# A helical minibinder against a Streptomyces KOW domain-containing protein

A tyrosine, preceded by a proline and a glutamine, stands out on the surface of this Streptomyces KOW domain-containing protein. It offers a partner both an aromatic ring and a hydrogen-bonding hydroxyl. The partner here is a three-helix minibinder of 85 residues.

Target sequence: MVGLITAGAVDAHLPLLTRTIQQRHRQVREKDAQRAMAAVPLGARVRINRTAVPQYLRGTTGTVTGFTGRKVEILLDRSHGRCGSCLVRVGPLSVDVLDPG

Starting binder sequence: SPEEQLEKLGYSREKAKEYADMLVNEVKRYRKEKGLSSKENLHEYHNMLIEYFKKRLEKKLSPEDALELTEEYADEVIDEIYNRQ

Predicted structure:
């Protein structure tokens, strides 16, 4: 397949191929995100770990309230300082599930 | 970078540059208009950046791509502000 592309054999189809590749990339990213998010249950108590971006969230704790896109939504504990609203979004690998009990 | 992010999403180099430049310029305009150089409420500023730019990028990108790109860049901007303090 790559050889045909580099030889120009499919030039008339490049717009369709580009859209198809874009769609497949999105599907793969979504599947990978869903796998990572499966380790983080809704309602779980979590701590945002040292891999998180943005950095101001690192070390804070909260409760998982949902999943949007490829991220986990977390309601931060009210005592975490100067957060105006306490709802934040971070990657699923940037949260550590606290002791389930 | 936004441009590299768009190339990973499958956009051509030309479209990736066009949309990345649009995002960067919109963020610069927003920062200047709001005067938020030393905000104490980084989370609120972060959310405003995401909502404002997602709506603008959705004119050119899918809603999913617009959100992903905006969040990635907003995270970078917030860290730039955080590190300046």
């Amino acid at each position: 397949m790559v050889g045909l592309i580099t030889a120009g054999a499919v030039d008339a189809h490049l717009p369709l191929l580009t859209r198809t590749i874009q769609q497949r990339h999105r599907q793969v990213r979504e599947k990978d995100a869903q796998r990572a998010m499966a380790a983080v249950p809704l309602g779980a108590r979590v701590r945002i770990n040292r891999t998180a971006v943005p950095q101001y969230l690192r070390g804070t704790t909260g409760t998982v309230t949902g999943f949007t896109g490829r991220k986990v939504e977390i309601l931060l504990d009210r005592s975490h300082g100067r957060c105006g609203s306490c709802l934040v979004r971070v990657g699923p690998l940037s949260v550590d599930v606290l002791d389930p009990g | 970078s936004p441009e590299e992010q768009l190339e990973k999403l499958g956009y051509s180099r030309e479209k990736a540059k066009e949309y990345a430049d649009m995002l960067v310029n919109e963020v610069k305009r927003y920062r200047k208009e709001k005067g938020l150089s030393s905000k104490e409420n980084l989370h609120e500023y972060h959310n405003m950046l995401i909502e404002y730019f997602k709506k603008r990028l959705e004119k050119k990108l899918s809603p999913e791509d617009a959100l992903e790109l905006t969040e990635e860049y907003a995270d970078e901007v917030i860290d730039e502000i955080y590190n300046r303090q």

All structures and changes in binding described here are computed predictions, not measurements.

The tyrosine is target Tyr56. At the start it meets Leu42 and His43 from the binder's second helix, and Ile78 and Tyr82 from the third. The third helix also lies against target Val53, Pro54 and Gln55, and pairs acidic side chains with target Arg26, Arg29, Arg70 and Lys71. Each trial mutates the best design so far, called the baseline, and is compared with it.

## Trial 1: Glu68Asp/Asp79Met

The Glu68Asp/Asp79Met variant is predicted to lose affinity for the target. In the baseline's third helix, Glu68 forms salt bridges with target Arg29 and Arg70, while Asp79 rests against target Pro54 and Gln55 and hydrogen-bonds to the Gln55 backbone. The variant cannot be placed reliably, but a shorter acid may fall short of the arginines, and methionine is a poor hydrogen-bond acceptor.

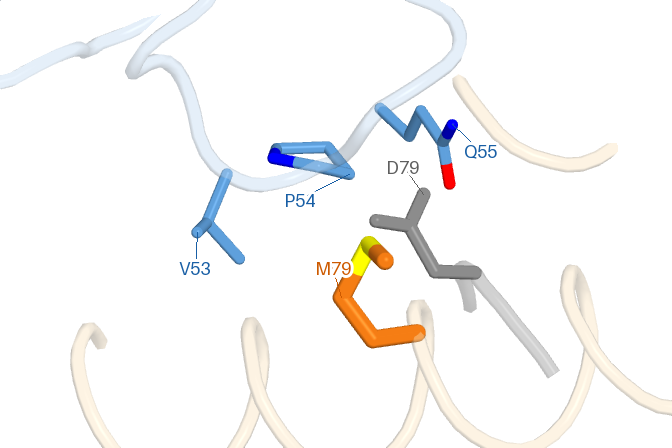
Asp79Met beside target Val53, Pro54 and Gln55, with the old side chain gray, the new one orange and target residues blue. Each close-up shows one of several predicted models, with close polar atoms joined by dashes; some don't hold up in repeat predictions, and the text doesn't count them.

## Trial 2: Glu44Ile/Asp75Asn

Under Glu44Ile/Asp75Asn, the interface is expected to become much weaker, and no dependable complex emerges. Binder Glu44, on the second helix, has no lasting target contact. Asp75, on the third, touches target Val53 and Pro54 and pairs with target Lys71. Asparagine keeps the shape but removes the charge, a plausible cause that cannot be separated from the isoleucine's effect.

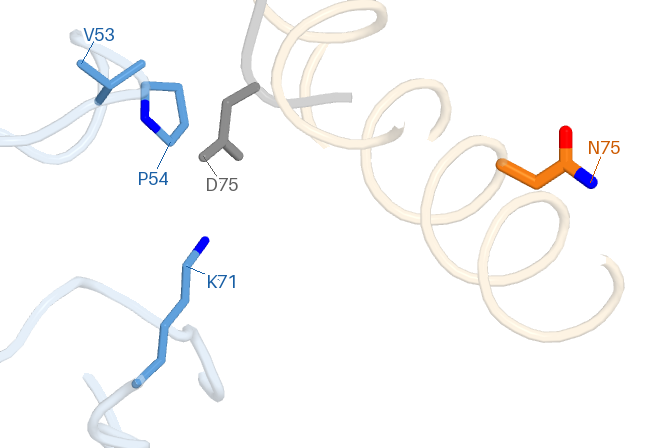
Asp75Asn overlaid on the baseline pose, with target Val53, Pro54 and Lys71.

## Trial 3: Glu68Asp/Asp75Pro

Modeling suggests that, upon Glu68Asp/Asp75Pro, the binder loses a great deal of affinity. Both mutations alter acids that form salt bridges with the target, and the new contacts are uncertain. Proline also lacks the amide hydrogen that a helix needs, so it may distort the third helix where it passes target Pro54.

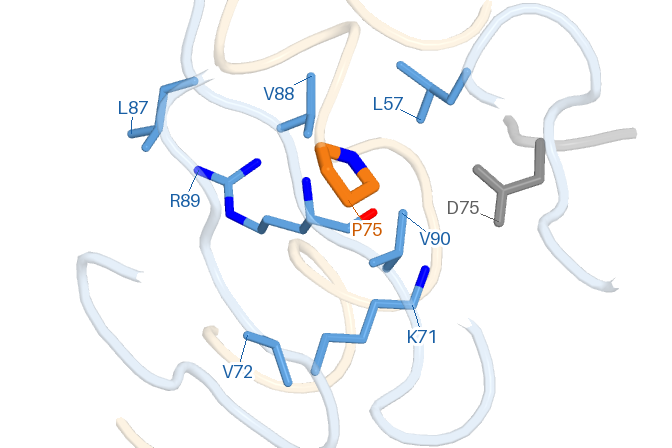
Asp75Pro overlaid on the baseline pose, with target residues including Leu57, Lys71, Val88 and Arg89.

## Trial 4: Glu64Val/Asp75Glu

Glu64Val/Asp75Glu likely disfavors complex formation, according to the prediction. Valine removes a binder charge that sits near the like-charged target Glu30, and glutamate keeps the charge at binder position 75, yet the variant finds no well-defined position. One reading is that the longer acid fits poorly against target Val53 and Pro54. Valine's low helix propensity could also contribute.

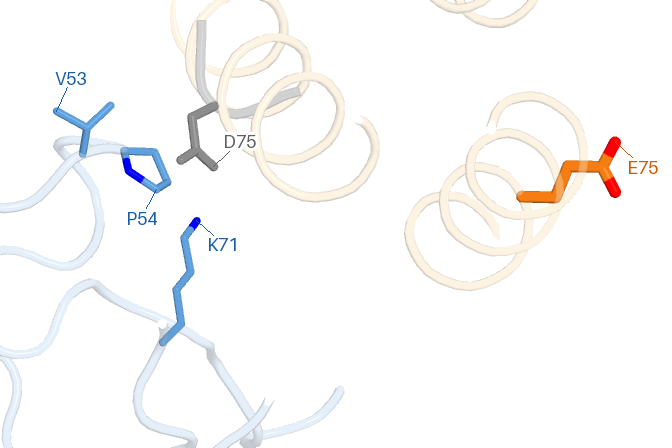
Asp75Glu overlaid on the baseline pose, with target Val53, Pro54 and Lys71.

## Trial 5: Glu68Asp/Asp79Ala

The Glu68Asp/Asp79Ala variant is expected to lose affinity, and the starting design remains the baseline. The new contacts are unresolved, but alanine cannot reproduce the aspartate's hydrogen bond to the target Gln55 backbone. Because this trial shares Glu68Asp with the first, the shortened acid could account for both losses.

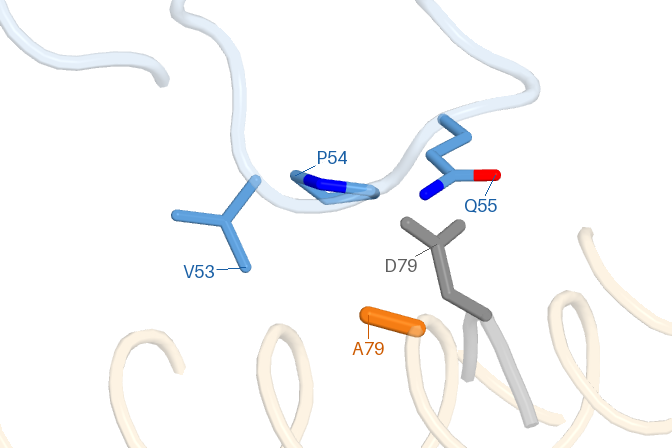
Asp79Ala beside target Val53, Pro54 and Gln55.

## Trial 6: Lys39Phe/His46Arg

Under Lys39Phe/His46Arg, the interface is predicted to become stronger, and both second-helix mutations enter the baseline. Binder His46 touches only target Pro54, whereas Arg46 reaches Tyr56 as well; its long chain and flat guanidinium group suit packing against rings. Neither lysine nor phenylalanine at binder position 39 holds a steady contact here. The binder shifts, and its Glu68 loses the salt bridge to target Arg70. Arginine offers the visible explanation, though the gain belongs to the pair.

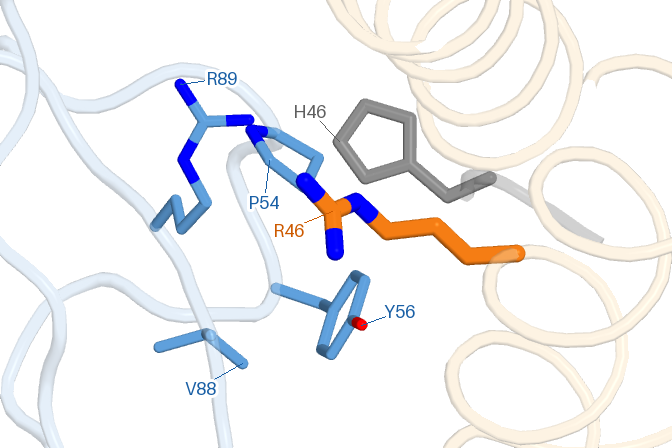
His46Arg with target Pro54, Tyr56, Val88 and Arg89.

## Trial 7: Phe39Glu/His43Glu

Modeling suggests that, upon Phe39Glu/His43Glu, affinity falls sharply, leaving no trustworthy arrangement. In the baseline, binder His43 lies against target Tyr56 and His80 and hydrogen-bonds to Tyr56 and the target Ser85 backbone. Glutamate has no ring and ordinarily cannot donate a side-chain hydrogen bond, so it probably fails in this role. The new charge at binder position 39 may add to the cost.

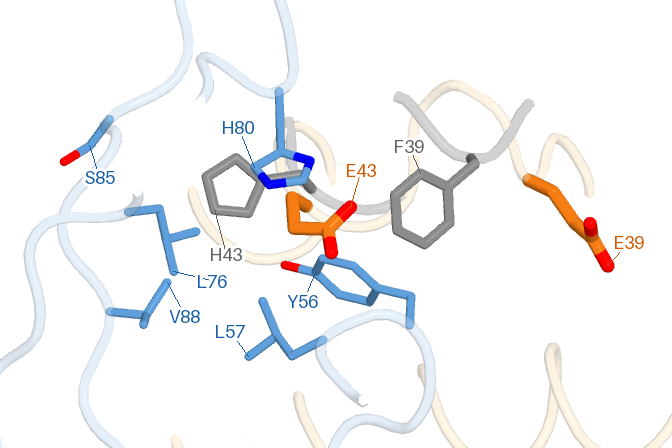
His43Glu and Phe39Glu overlaid on the baseline pose, with target residues including Tyr56, His80 and Ser85.

## Trial 8: Ser38Leu

Ser38Leu likely favors complex formation in the model, and it is carried forward. Neither side chain at this second-helix position steadily touches the target, but the neighbors gain contacts. Binder Phe39 now meets target Thr60, and binder Glu40 settles against target Gly81 and hydrogen-bonds to the Arg82 backbone. The benefit appears indirect, perhaps because leucine steadies this end of the helix.

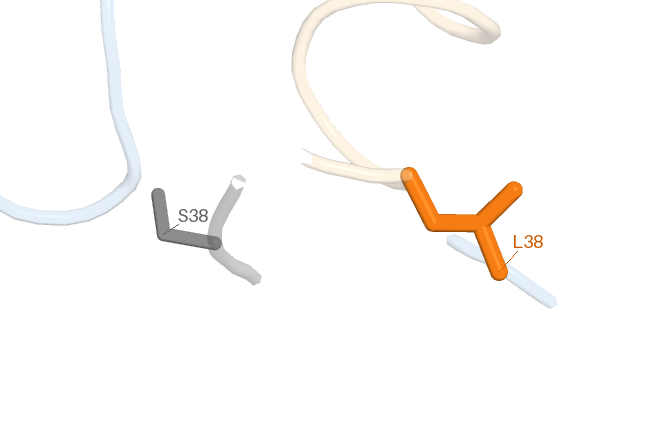
Ser38Leu, with the old binder overlaid on the new pose and no target residue near enough to draw.

## Trial 9: Leu42Glu/Asp79Thr

The Leu42Glu/Asp79Thr variant is predicted to lose much of its affinity, and its placement is uncertain. Binder Leu42 provides a nonpolar surface for target Tyr56, where a carboxylate would probably be costly to strip of water. Threonine, branched close to the backbone, may also miss the aspartate's hydrogen bond to target Gln55.

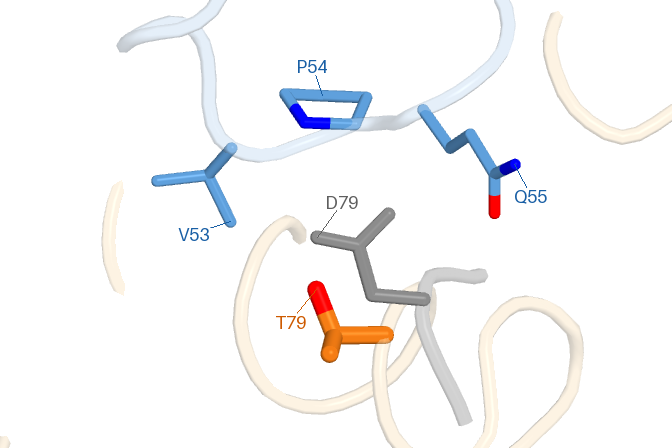
Asp79Thr beside target Val53, Pro54 and Gln55.

## Trial 10: Arg46Lys

Under Arg46Lys, the interface is expected to become far weaker, with no convincing bound arrangement. This single mutation preserves the positive charge, so charge alone does not explain what binder Arg46 contributes against target Pro54 and Tyr56. Lysine lacks a flat end group and the earlier histidine lacks length, suggesting that the position benefits from both.

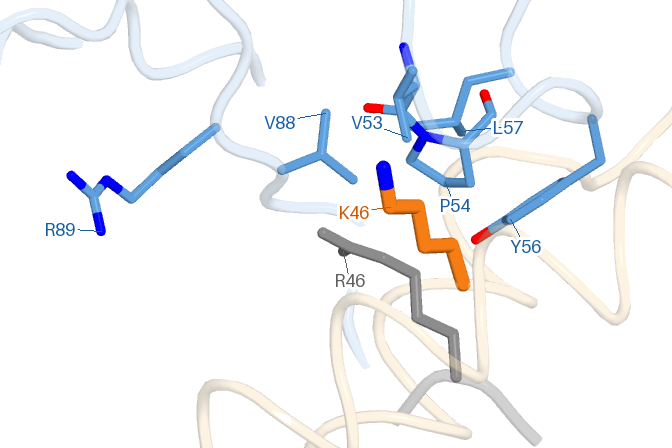
Arg46Lys overlaid on the baseline pose, with target residues including Pro54, Tyr56 and Val88.

## Trial 11: Glu71Asp

Modeling suggests that, upon Glu71Asp, the binder suffers a large loss of affinity. In the baseline, Glu71 extends from the third helix to form salt bridges with target Lys71 and Arg89, also lying along the arginine. The variant's contacts cannot be assigned, but aspartate differs by only one methylene group, which points to reach as the requirement.

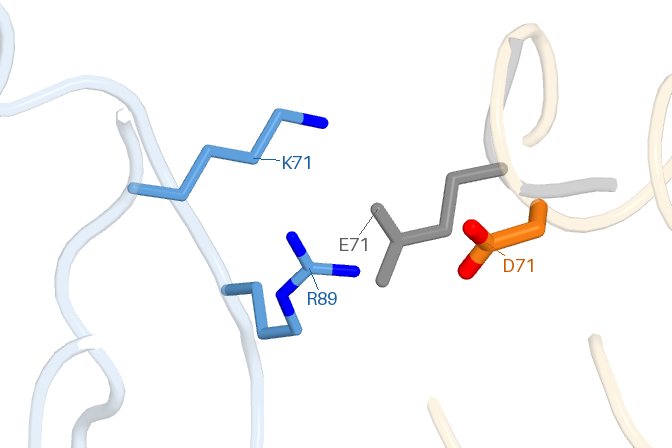
Glu71Asp overlaid on the baseline pose, with target Lys71 and Arg89.

## Trial 12: Phe39Leu

Phe39Leu is predicted to strongly disfavor complex formation. In the current baseline, binder Phe39 nestles among target Tyr56, Thr60, His80 and Cys83. Leucine holds none of these contacts, the binder moves, and its Glu40 comes away from target Gly81. Hydrophobicity alone seems insufficient, as this patch probably needs the breadth of an aromatic ring.

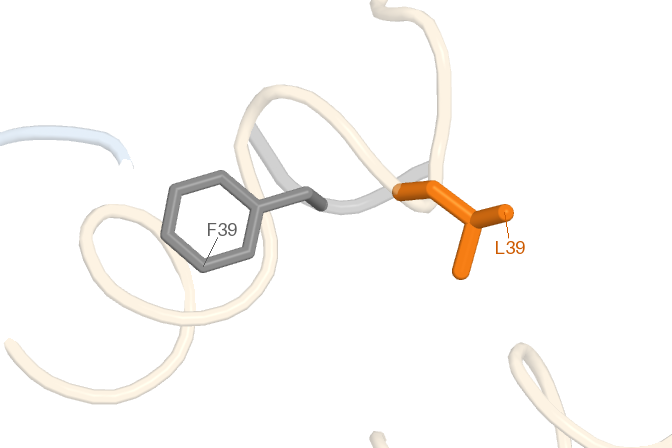
Phe39Leu, with the old binder overlaid on the new pose and no target residue near enough to draw.

## Trial 13: Ser1Asp/Leu42Met

The Ser1Asp/Leu42Met variant is predicted to gain affinity, and it becomes the baseline. Binder Met42 lies against target Tyr56, as leucine does, while the binder's position shifts. Its first residue has no regular target contact in either form. The contacts do not explain the gain. Flexible methionine may fit the ring better, or aspartate may stabilize the start of the first helix.

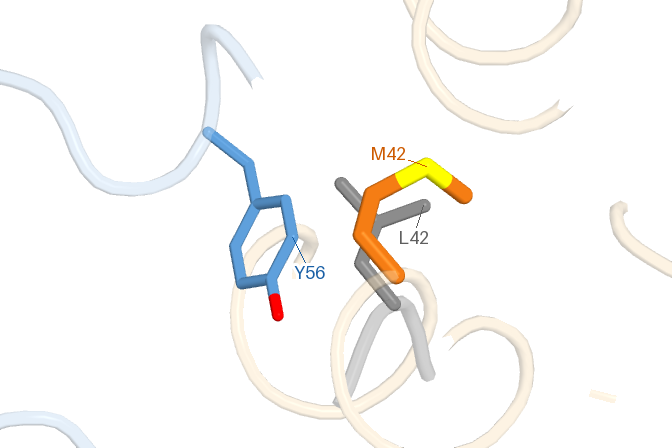
Leu42Met beside target Tyr56, with the old binder overlaid on the new pose.

## Trial 14: Met42Leu/Asp79Trp

Under Met42Leu/Asp79Trp, the computed interface becomes much weaker and its geometry unreliable. One mutation restores leucine beside target Tyr56. The other puts a bulky indole where a small acid meets target Pro54 and Gln55, probably sacrificing the backbone hydrogen bond. Either or both may be responsible.

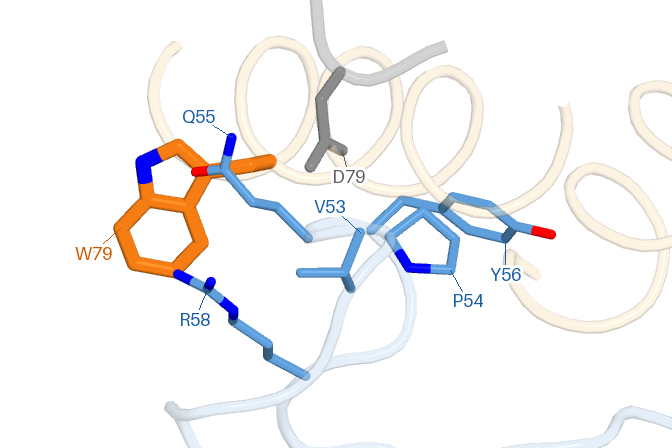
Asp79Trp overlaid on the baseline pose, with target Val53, Pro54, Gln55, Tyr56 and Arg58.

## Trial 15: Met42Leu/Glu72Asp

Modeling suggests that, upon Met42Leu/Glu72Asp, the binder loses affinity. Leu42 still meets target Tyr56, and third-helix Asp72 grazes target Lys71, whereas Glu72 has no steady partner. As the binder shifts, its Met48 and Ile78 gain contact with target Val2 and Pro54, respectively, but its Phe39 leaves target Thr60. The result fits a preference for methionine at position 42 without isolating it.

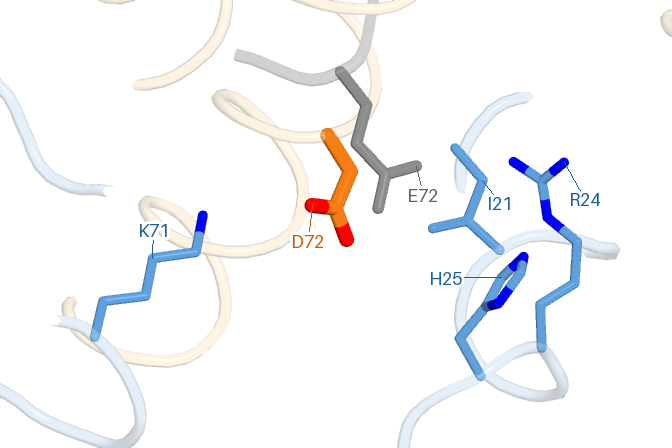
Glu72Asp with target Ile21, Arg24, His25 and Lys71.

## Trial 16: Pro2Asn/Asp79Trp

Pro2Asn/Asp79Trp likely disfavors formation of the modeled complex. In the first helix, Asn2 brushes target Arg19, whereas proline has no lasting contact. Trp79 lies on target Val53 and Gln55 but lacks the aspartate's backbone hydrogen bond. The repositioned binder brings Leu6 to target Pro15 and Tyr19 to target Gly8 and Ala9, while Phe39 loses target Thr60 and Arg46 loses target Pro54. The peripheral gains apparently cannot offset the central losses.

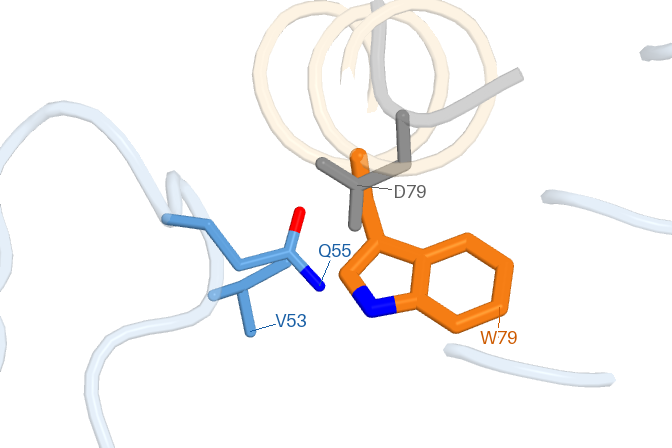
Asp79Trp beside target Val53 and Gln55, with the old binder overlaid on the new pose.

## Trial 17: Gln5Lys/Phe53Tyr

The Gln5Lys/Phe53Tyr variant is expected to lose a great deal of affinity. Binder position 5, in the first helix, has no steady contact before or after. In the second helix, Tyr53 gains a contact with target Val10 that phenylalanine lacks, but the binder shifts and its Arg46 parts from target Pro54. That separation may contribute, although the contacts hardly explain so large a loss.

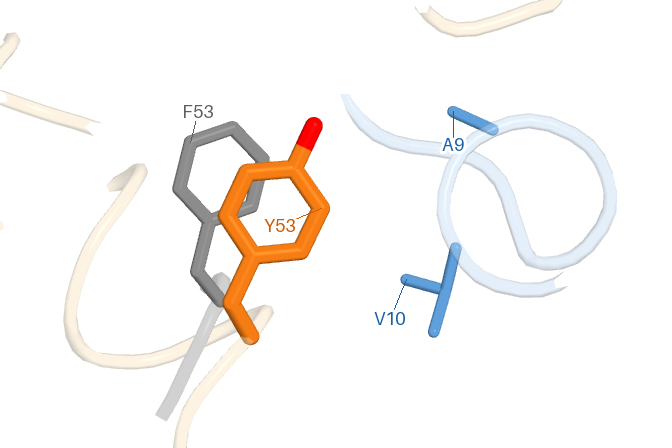
Phe53Tyr beside target Ala9 and Val10.

## The Ser1Asp/Ser38Leu/Lys39Phe/Leu42Met/His46Arg design

The best design overall is that of trial 13, which retains the mutations of trials 6 and 8. It is predicted to bind far better than the starting design, and its interface is modeled with confidence.

Final binder sequence: DPEEQLEKLGYSREKAKEYADMLVNEVKRYRKEKGLSLFENMHEYRNMLIEYFKKRLEKKLSPEDALELTEEYADEVIDEIYNRQ

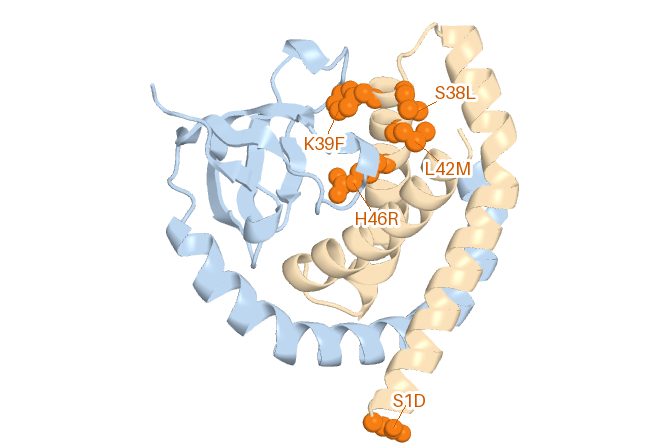
The final complex, with the target pale blue, the binder pale orange and side chains that differ from the start as orange spheres.

## What this target wants from a binder

The predictions favor surrounding target Tyr56 with binder Phe39, Met42, His43 and Arg46 from the second helix, and Ile78 and Tyr82 from the third. Single mutations support an aromatic ring at position 39, arginine at 46 and leucine at 38, the last apparently acting through its neighbors. Paired mutations suggest, less firmly, a flexible nonpolar side chain at 42 and a hydrogen-bonding ring at 43.

Along the binder's third helix, the predictions favor acids of particular lengths. The clearest case is Glu71, which reaches target Lys71 and Arg89. The final design also keeps Glu68 paired with target Arg70, Asp75 against target Val53 and Pro54, and Asp79 bonded to the target Gln55 backbone, though these three are tested only in pairs of mutations.

The changes to avoid, on these predictions, are acids at binder positions 39, 42 and 43, shortened glutamates at 68 and 71, replacements for the aspartates at 75 and 79, and peripheral contacts gained at the expense of Phe39 or Arg46. Even conservative exchanges can be costly here, since the modeled site appears to select for length and shape as well as charge and hydrophobicity.